# Side chains at a helix-and-strand interface

A loop tryptophan marks this site on a PaREP1/PaREP8 domain-containing protein from Thermoprotei. The 76-residue minibinder lays its first helix against that ring and pairs its second strand with a target strand. All structures and effects on binding are computed, not measured.

Target: MVWKLVEEKPLDEADEANLRELAWATGWSVDDVVDDLRNGWGDPLGRVDRYREMFERYYREALELVDRDARQAAEKLWGAVTALVKLHASLKRVFFAWWDHGKLYNYVTHNVEEEHRELFYHLLMTGRELHRYFYEGDLDRDTFINFWNKAVKLLEEAKEVVYRLSAKAVQKE

Starting binder: QSLSSFTKLVISLIIGMLERLKERFLKGEISIVEVYVDDDGFFMVQFADEDDEVDDEEILERLIENREEMIRRLRQ

Predicted starting complex, target first:
Amino acid sequence: MVWKLVEEKPLDEADEANLRELAWATGWSVDDVVDDLRNGWGDPLGRVDRYREMFERYYREALELVDRDARQAAEKLWGAVTALVKLHASLKRVFFAWWDHGKLYNYVTHNVEEEHRELFYHLLMTGRELHRYFYEGDLDRDTFINFWNKAVKLLEEAKEVVYRLSAKAVQKE
Amino acid sequence: QSLSSFTKLVISLIIGMLERLKERFLKGEISIVEVYVDDDGFFMVQFADEDDEVDDEEILERLIENREEMIRRLRQ
């Protein structure tokens, strides 16, 4: 699959099913997953602008959807959360394979500074609940809004941590 | 022991990524400080910054060894 993506060769049905599984796990569009598989295995600093654009786009889309399609908004917010973690990794010059939730927690344990780990664990826990809500649709409106407000608060705090790291990386460059 | 379809997908992706990283490493396009793969399929590569010392022979051995290990897991 990876070599077909790099060489832009046709994908079979199994390849397309695998891309959908990855899109499900990441909260990303198939196109963004394809882009990451094609371009994501070089120096991670080369991916910083792409992951920032993905994070900002998914976050903006989530905020635009929350009042008219809460389940889609929750999934977009999950995609923003996962993009923010990849942005953090690229700023640390770390590449990691992460297509399940446990790998995101492992990433945080090894690579996020101790003073920020609890923030990132809570962000991932809350984001996963919104990811689950997208498929299950099992929260009433008031409960969803409480989870959503908590997730957005955590995401804004984590964004600040990551963007401060980005400012330092530019200064050292 | 039987591997899940998703686990086989992840292992196959790691094999492809290790091969591509090896190619770029041999061409001098990237510099790597550490390659980590655990029994649960967590895969992480730390890229060198300008201040790091890099042992090219050790890193190449790790890239090859980890790829062979992932192939062995896929064949189970």
């Amino acid at each position: 699959m990876v070599w077909k993506l790099v060489e832009e060769k046709p994908l079979d049905e199994a390849d397309e099913a695998n891309l959908r599984e990855l899109a499900w796990a990441t909260g990303w569009s198939v196109d963004d997953v394809v882009d990451d598989l094609r371009n994501g295995w070089g120096d991670p600093l080369g991916r910083v602008d792409r992951y920032r654009e993905m994070f900002e786009r998914y976050y903006r889309e989530a905020l635009e959807l929350v009042d008219r399609d809460a389940r889609q908004a929750a999934e977009k917010l999950w995609g923003a959360v996962t993009a923010l973690v990849k942005l953090h990794a690229s700023l640390k010059r770390v590449f990691f394979a992460w297509w399940d939730h446990g790998k995101l927690y492992n990433y945080v344990t090894h690579n996020v500074e101790e003073e920020h780990r609890e923030l990132f664990y809570h962000l991932l826990m809350t984001g996963r609940e919104l990811h689950r809500y997208f498929y299950e649709g099992d929260l009433d409106r008031d409960t969803f809004i409480n989870f959503w407000n908590k997730a957005v608060k955590l995401l804004e705090e984590a964004k600040e941590v990551v963007y401060r790291l980005s400012a330092k990386a530019v200064q050292k460059e | 022991q039987s591997l899940s379809s998703f686990t086989k997908l992840v292992i196959s992706l790691i094999i492809g990524m290790l091969e591509r990283l090896k190619e770029r490493f041999l061409k001098g396009e990237i510099s790597i400080v550490e390659v980590y793969v655990d029994d649960d399929g967590f895969f992480m590569v730390q890229f060198a910054d300008e201040d790091d010392e890099v042992d090219d022979e050790e890193i190449l051995e790790r890239l090859i060894e980890n790829r062979e290990e992932m192939i062995r897991r896929l064949r189970q």

Each variant is built on the incumbent, the best design so far, and compared with it. Substituted residues belong to the binder, and the partners they touch belong to the target.

## 1. Positions 9 and 43

Q: Are phenylalanine in place of Leu9 and leucine in place of Phe43 likely to harm binding?

A: No, they are likely beneficial, and this variant becomes the incumbent. On the helix, Phe9 keeps target Asn18 and trades Leu22 for Leu19. On the strand, Leu43 stops packing against Ala97 but retains their backbone hydrogen bond. Binder Asp38 also gains a salt bridge to Lys103. Neither substitution can be credited alone.

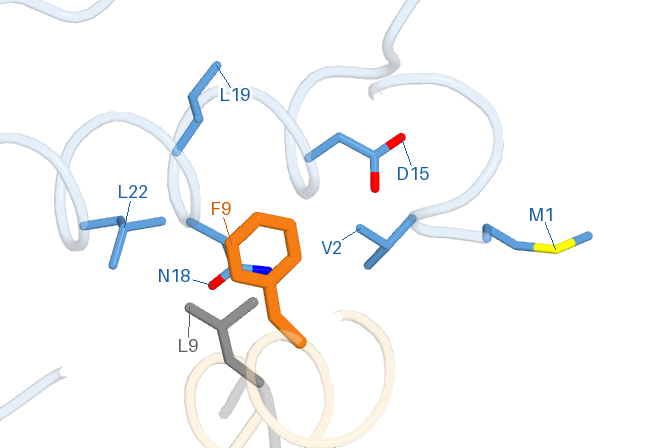
Phenylalanine in place of Leu9 near Asn18, Leu19 and Leu22, with the old side chain gray, the new one orange and target residues blue. Each close-up shows one of several predicted models, with close polar atoms joined by dashes; the text follows the consensus of the predictions, so the two can differ.

## 2. Positions 6 and 42

Q: Are arginine in place of Phe6 and leucine in place of Phe42 predicted to strengthen or weaken binding?

A: To weaken it. Arg6 gives up packing against target Asn18, Glu21 and Leu22 for a hydrogen bond to Trp99's backbone. Leu42 keeps Lys103 but loses Phe96 and Trp98. Either missing ring could explain the decline.

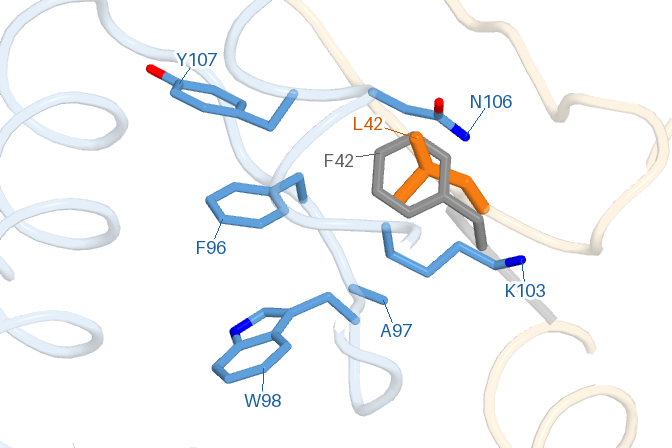
Leucine in place of Phe42, with target Phe96, Trp98 and Lys103.

## 3. Positions 43 and 44

Q: Which way does predicted affinity move with methionine in place of Leu43 and leucine in place of Met44?

A: It stays about level, so the incumbent remains. Met43 adds packing against target Ala97, while Leu44 covers Val94 and Phe96 as methionine does. These similarly sized hydrophobic residues appear interchangeable here.

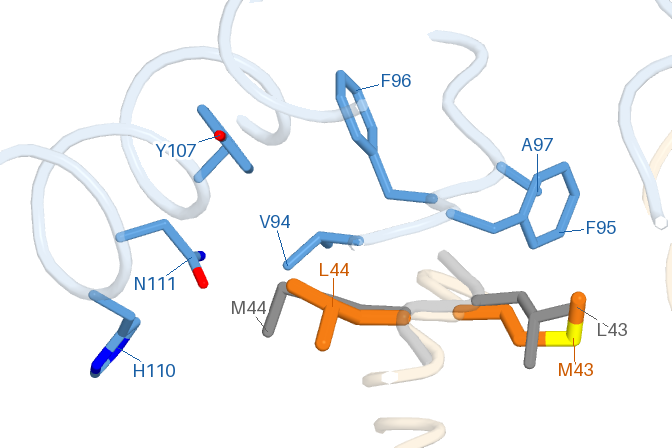
Methionine in place of Leu43 and leucine in place of Met44, along target Val94 to Ala97.

## 4. Positions 13 and 20

Q: With methionine in place of Leu13 and aspartate in place of Arg20, is binding modelled as tighter?

A: No, about as tight. Flexible Met13 keeps target Val2 and Leu37 and reaches Leu22 and Trp99. Short Asp20 keeps Trp41 but loses Trp3 and Val6. The changes may offset each other, or both may matter little.

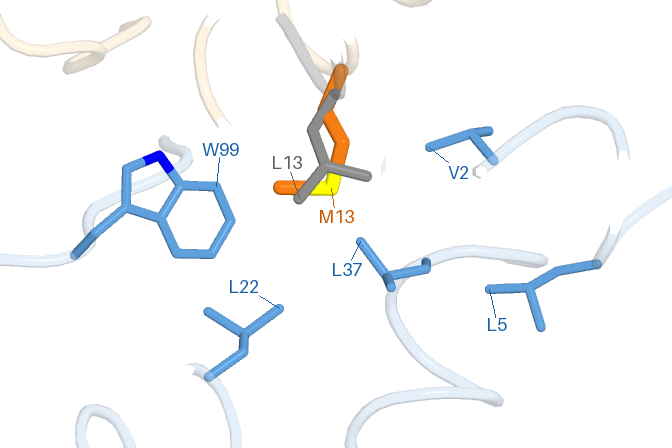
Methionine in place of Leu13, among target Val2, Leu22, Leu37 and Trp99.

## 5. Positions 6 and 19

Q: With aspartate in place of Phe6 and arginine in place of Glu19, is the binder expected to hold on as well?

A: No, far less well. The variant has no reliable pose, so its contacts cannot be read. Glu19 only grazes target Trp3 in the incumbent, which casts suspicion on position 6, where a negative charge replaces a ring packed beside Glu21 and Leu22.

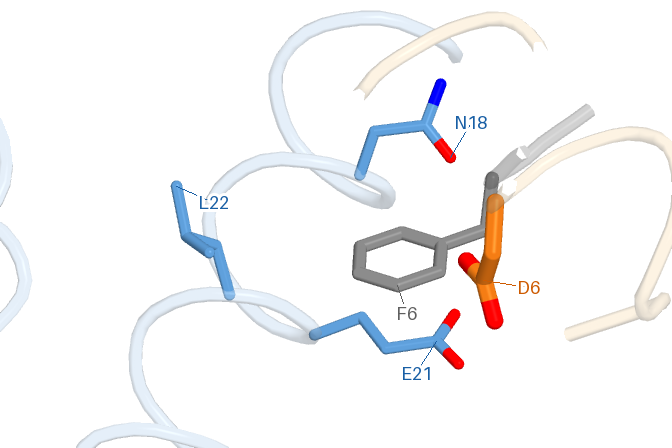
Aspartate in place of Phe6, laid onto the earlier design's pose beside target Asn18, Glu21 and Leu22.

## 6. Positions 20 and 40

Q: Does predicted binding get worse or better with lysine in place of Arg20 and asparagine in place of Asp40?

A: Most likely neither. Lys20 still lies against target Trp3 and Trp41. Uncharged Asn40 forfeits the salt bridge to Lys103, and binder Asp38 loses its own, suggesting that these bridges are dispensable in this design.

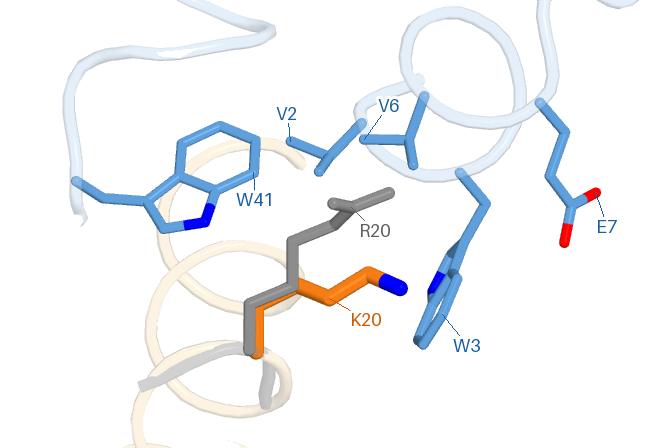
Lysine in place of Arg20, near target Trp3, Val6 and Trp41.

## 7. Positions 16 and 47

Q: Are tryptophan in place of Gly16 and lysine in place of Phe47 likely to harm binding?

A: Yes, likely so. Trp16 adds packing against target Val2, Trp3, Val6 and Trp41. Lys47 forms a salt bridge with Asp43 but stops packing against Gly42 and Arg93, and neighbouring hydrogen bonds to Arg93 disappear. The strand's end may be loosening, though tryptophan could also crowd the helix.

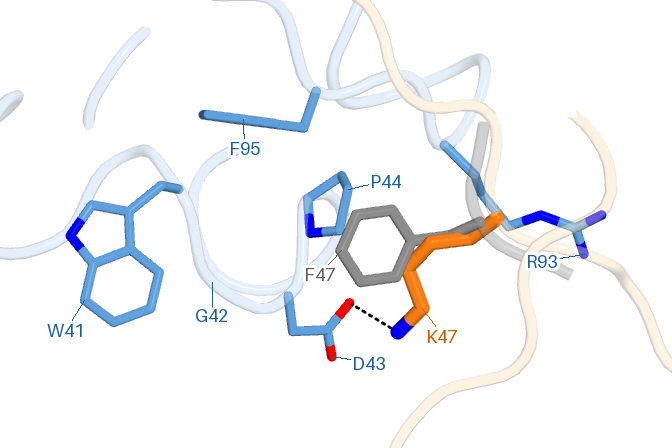
Lysine in place of Phe47, with target Gly42, Asp43, Pro44 and Arg93.

## 8. Positions 13 and 19

Q: Are phenylalanine in place of Leu13 and glutamine in place of Glu19 predicted to strengthen or weaken binding?

A: To weaken it. Phe13 extends to target Trp41, Ala97 and Trp99, while Gln19 makes no lasting contact. Binder Phe6 loses Asn18 and Met17 loses Ala97, so the rigid ring may be displacing its neighbours.

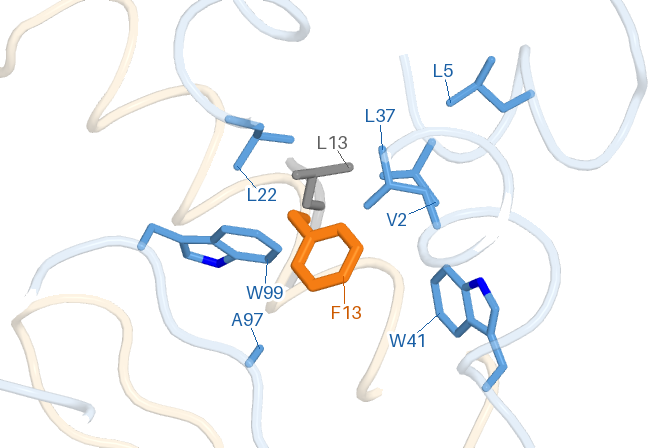
Phenylalanine in place of Leu13, among target Val2, Leu37, Trp41, Ala97 and Trp99.

## 9. Positions 17 and 24

Q: Which way does predicted affinity move with leucine in place of Met17 and alanine in place of Arg24?

A: Sharply upward, and this variant becomes the incumbent. Leu17 keeps target Trp41 and Phe95 and trades Ala97 for Trp3. Ala24 packs against Trp41, which arginine only brushes, and binder Leu21 joins it. Compact nonpolar side chains plausibly let the helix settle around this ring, though their separate shares are unknown.

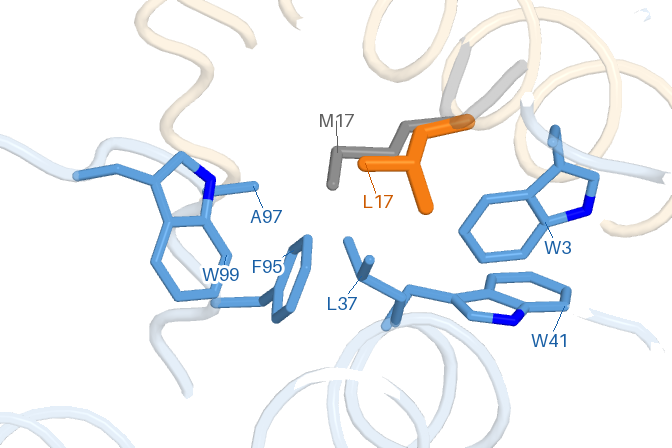
Leucine in place of Met17, with target Trp3, Trp41 and Phe95.

## 10. Positions 42 and 44

Q: With glutamine in place of Phe42 and aspartate in place of Met44, is binding modelled as tighter?

A: No, far weaker. Gln42 hydrogen-bonds to the backbone of target Lys103 but abandons Phe96 and Trp98, and Asp44 loses Val94. Polar groups probably pay to shed water against this hydrophobic surface and recover little.

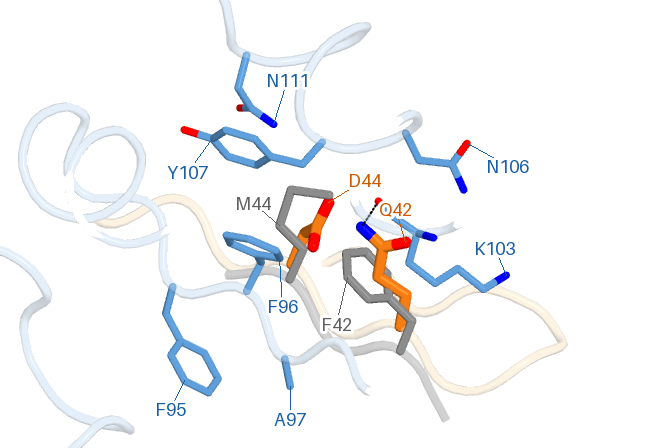
Glutamine in place of Phe42 and aspartate in place of Met44, near target Phe96 and Lys103.

## 11. Positions 12 and 20

Q: With glutamine in place of Ser12 and lysine in place of Arg20, is the binder expected to hold on as well?

A: Yes, about as well, leaving the incumbent in place. Position 12 only skims target Val2 either way. Lys20 lets go of Trp3 but keeps Trp41, apparently at little cost.

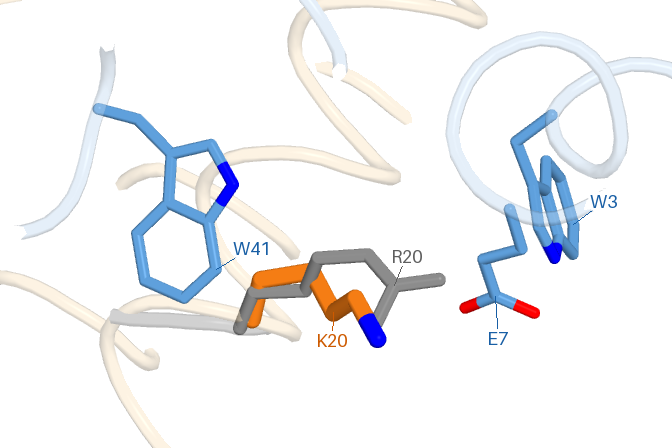
Lysine in place of Arg20, with target Trp3 and Trp41.

## 12. Positions 12 and 44

Q: Does predicted binding get worse or better with glutamine in place of Ser12 and aspartate in place of Met44?

A: Much worse, most likely. Gln12 remains peripheral and is tolerated in variant 11, which points to Asp44. It gains a hydrogen bond to target Asn111 but again loses Val94, and binder Leu21 and Ala24 again leave Trp41. A charge here seems to unsettle distant packing too.

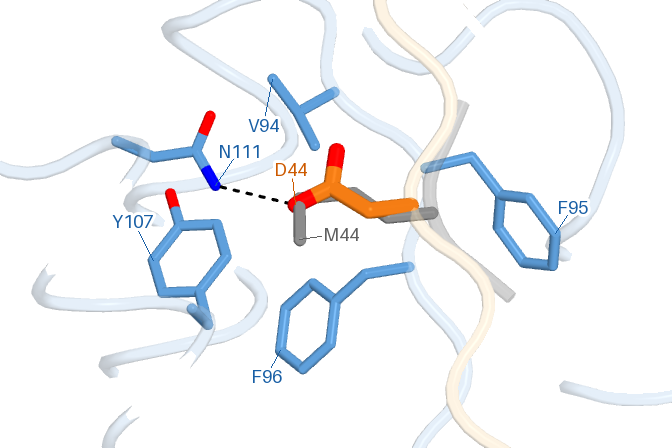
Aspartate in place of Met44, with target Val94, Phe96 and Asn111.

## 13. Positions 43 and 46

Q: Are serine in place of Leu43 and phenylalanine in place of Gln46 likely to harm binding?

A: Yes, likely so. Ser43 loses the backbone hydrogen bond to target Ala97. Phe46 packs against Val94, but its ring cannot replace glutamine's hydrogen bonds to the Lys92 and Arg93 backbone. Both changes plausibly loosen the strand pairing.

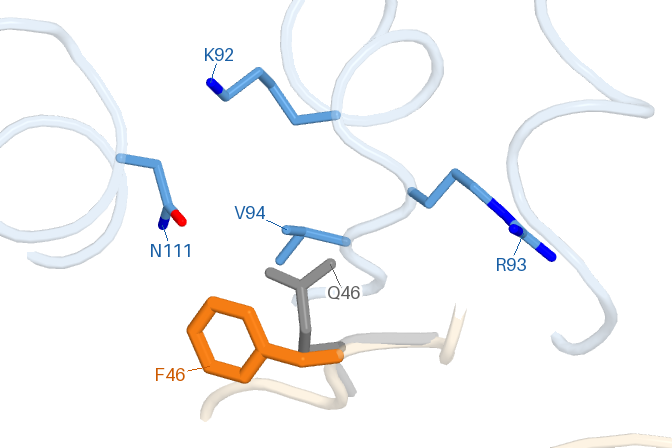
Phenylalanine in place of Gln46, near target Lys92, Arg93 and Val94.

## 14. Positions 13 and 14

Q: Are tyrosine in place of Leu13 and methionine in place of Ile14 predicted to strengthen or weaken binding?

A: To weaken it. Tyr13 meets target Val2 and Leu37 as leucine does, and position 14 stays marginal at Ala97. These contacts do not explain the decline, although variant 8 also fares poorly with a ring at 13.

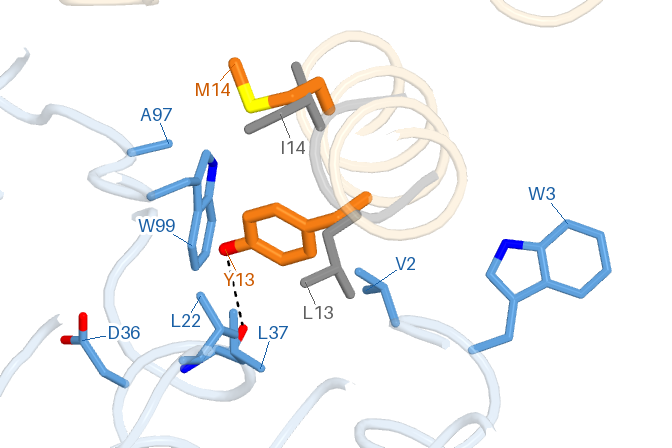
Tyrosine in place of Leu13 and methionine in place of Ile14, near target Val2, Leu37 and Ala97.

## 15. Positions 6 and 43

Q: Which way does predicted affinity move with lysine in place of Phe6 and tryptophan in place of Leu43?

A: Steeply downward. Lys6 loses target Asn18 and Leu22 and only grazes Glu21. Trp43 keeps the backbone bond and adds packing against Phe95 and Ala97. Losing Phe6 is the likelier cause, though tryptophan's bulk may contribute.

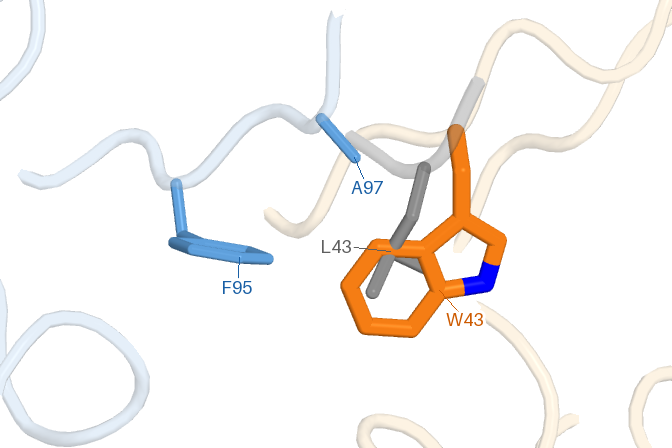
Tryptophan in place of Leu43, with target Phe95 and Ala97.

## 16. Positions 20 and 38

Q: With glutamate in place of Arg20 and asparagine in place of Asp38, is binding modelled as tighter?

A: No, far weaker. Glu20 keeps target Trp41 but loses Trp3, and Asn38, on the first strand, loses the Lys103 salt bridge. The size is puzzling, since an earlier incumbent tolerates both an acid at 20 and the loss of that bridge. The combination or the newer background may matter.

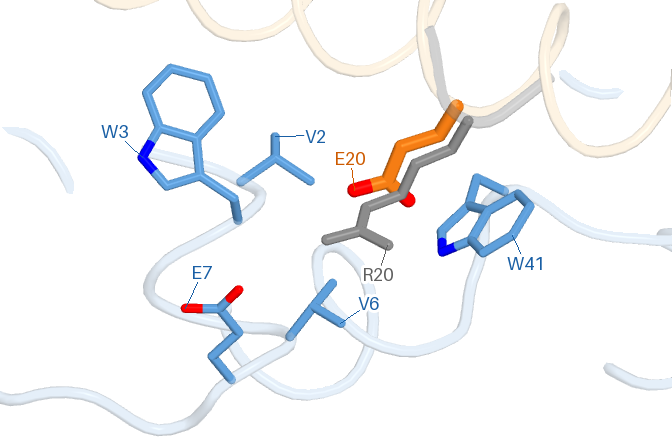
Glutamate in place of Arg20, near target Trp3, Glu7 and Trp41.

## What the target wants

The best design overall is variant 9, carrying Phe9, Leu17, Ala24 and Leu43. It has a confidently modelled interface and is predicted to bind far better than the start.

Final binder: QSLSSFTKFVISLIIGLLERLKEAFLKGEISIVEVYVDDDGFLMVQFADEDDEVDDEEILERLIENREEMIRRLRQ

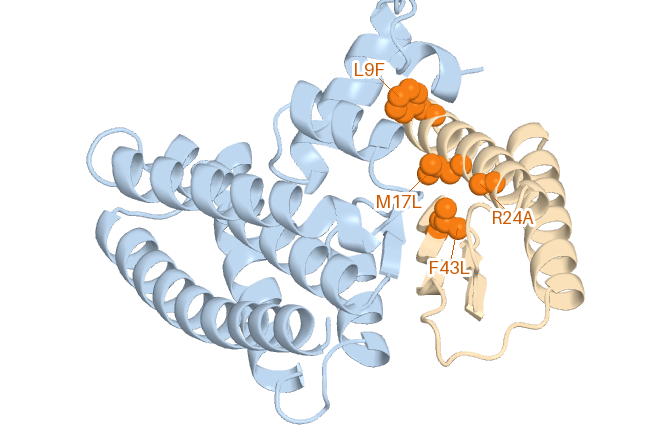
The final complex, with the target pale blue, the binder pale orange and side chains that differ from the start as orange spheres.

On the binder's helix, the predictions favor phenylalanines at 6 and 9 against the target helix bearing Asn18, leucine or methionine at 13, and compact nonpolar Leu17, Leu21 and Ala24 around target Trp41.

On the strand, they favor backbone pairing through 43, 45 and 47, with Phe42 against target Phe96 and Trp98, leucine or methionine at 43 and 44, Gln46 for hydrogen bonds and Phe47 over Pro44. Position 12 appears forgiving, while Arg20 or Lys20 with Asp38 is the cautious choice.

They disfavor charges at 6 and 44, rings at 13, and trading away the ring at 42 or 47. Because substitutions come in pairs, each of these preferences remains an inference.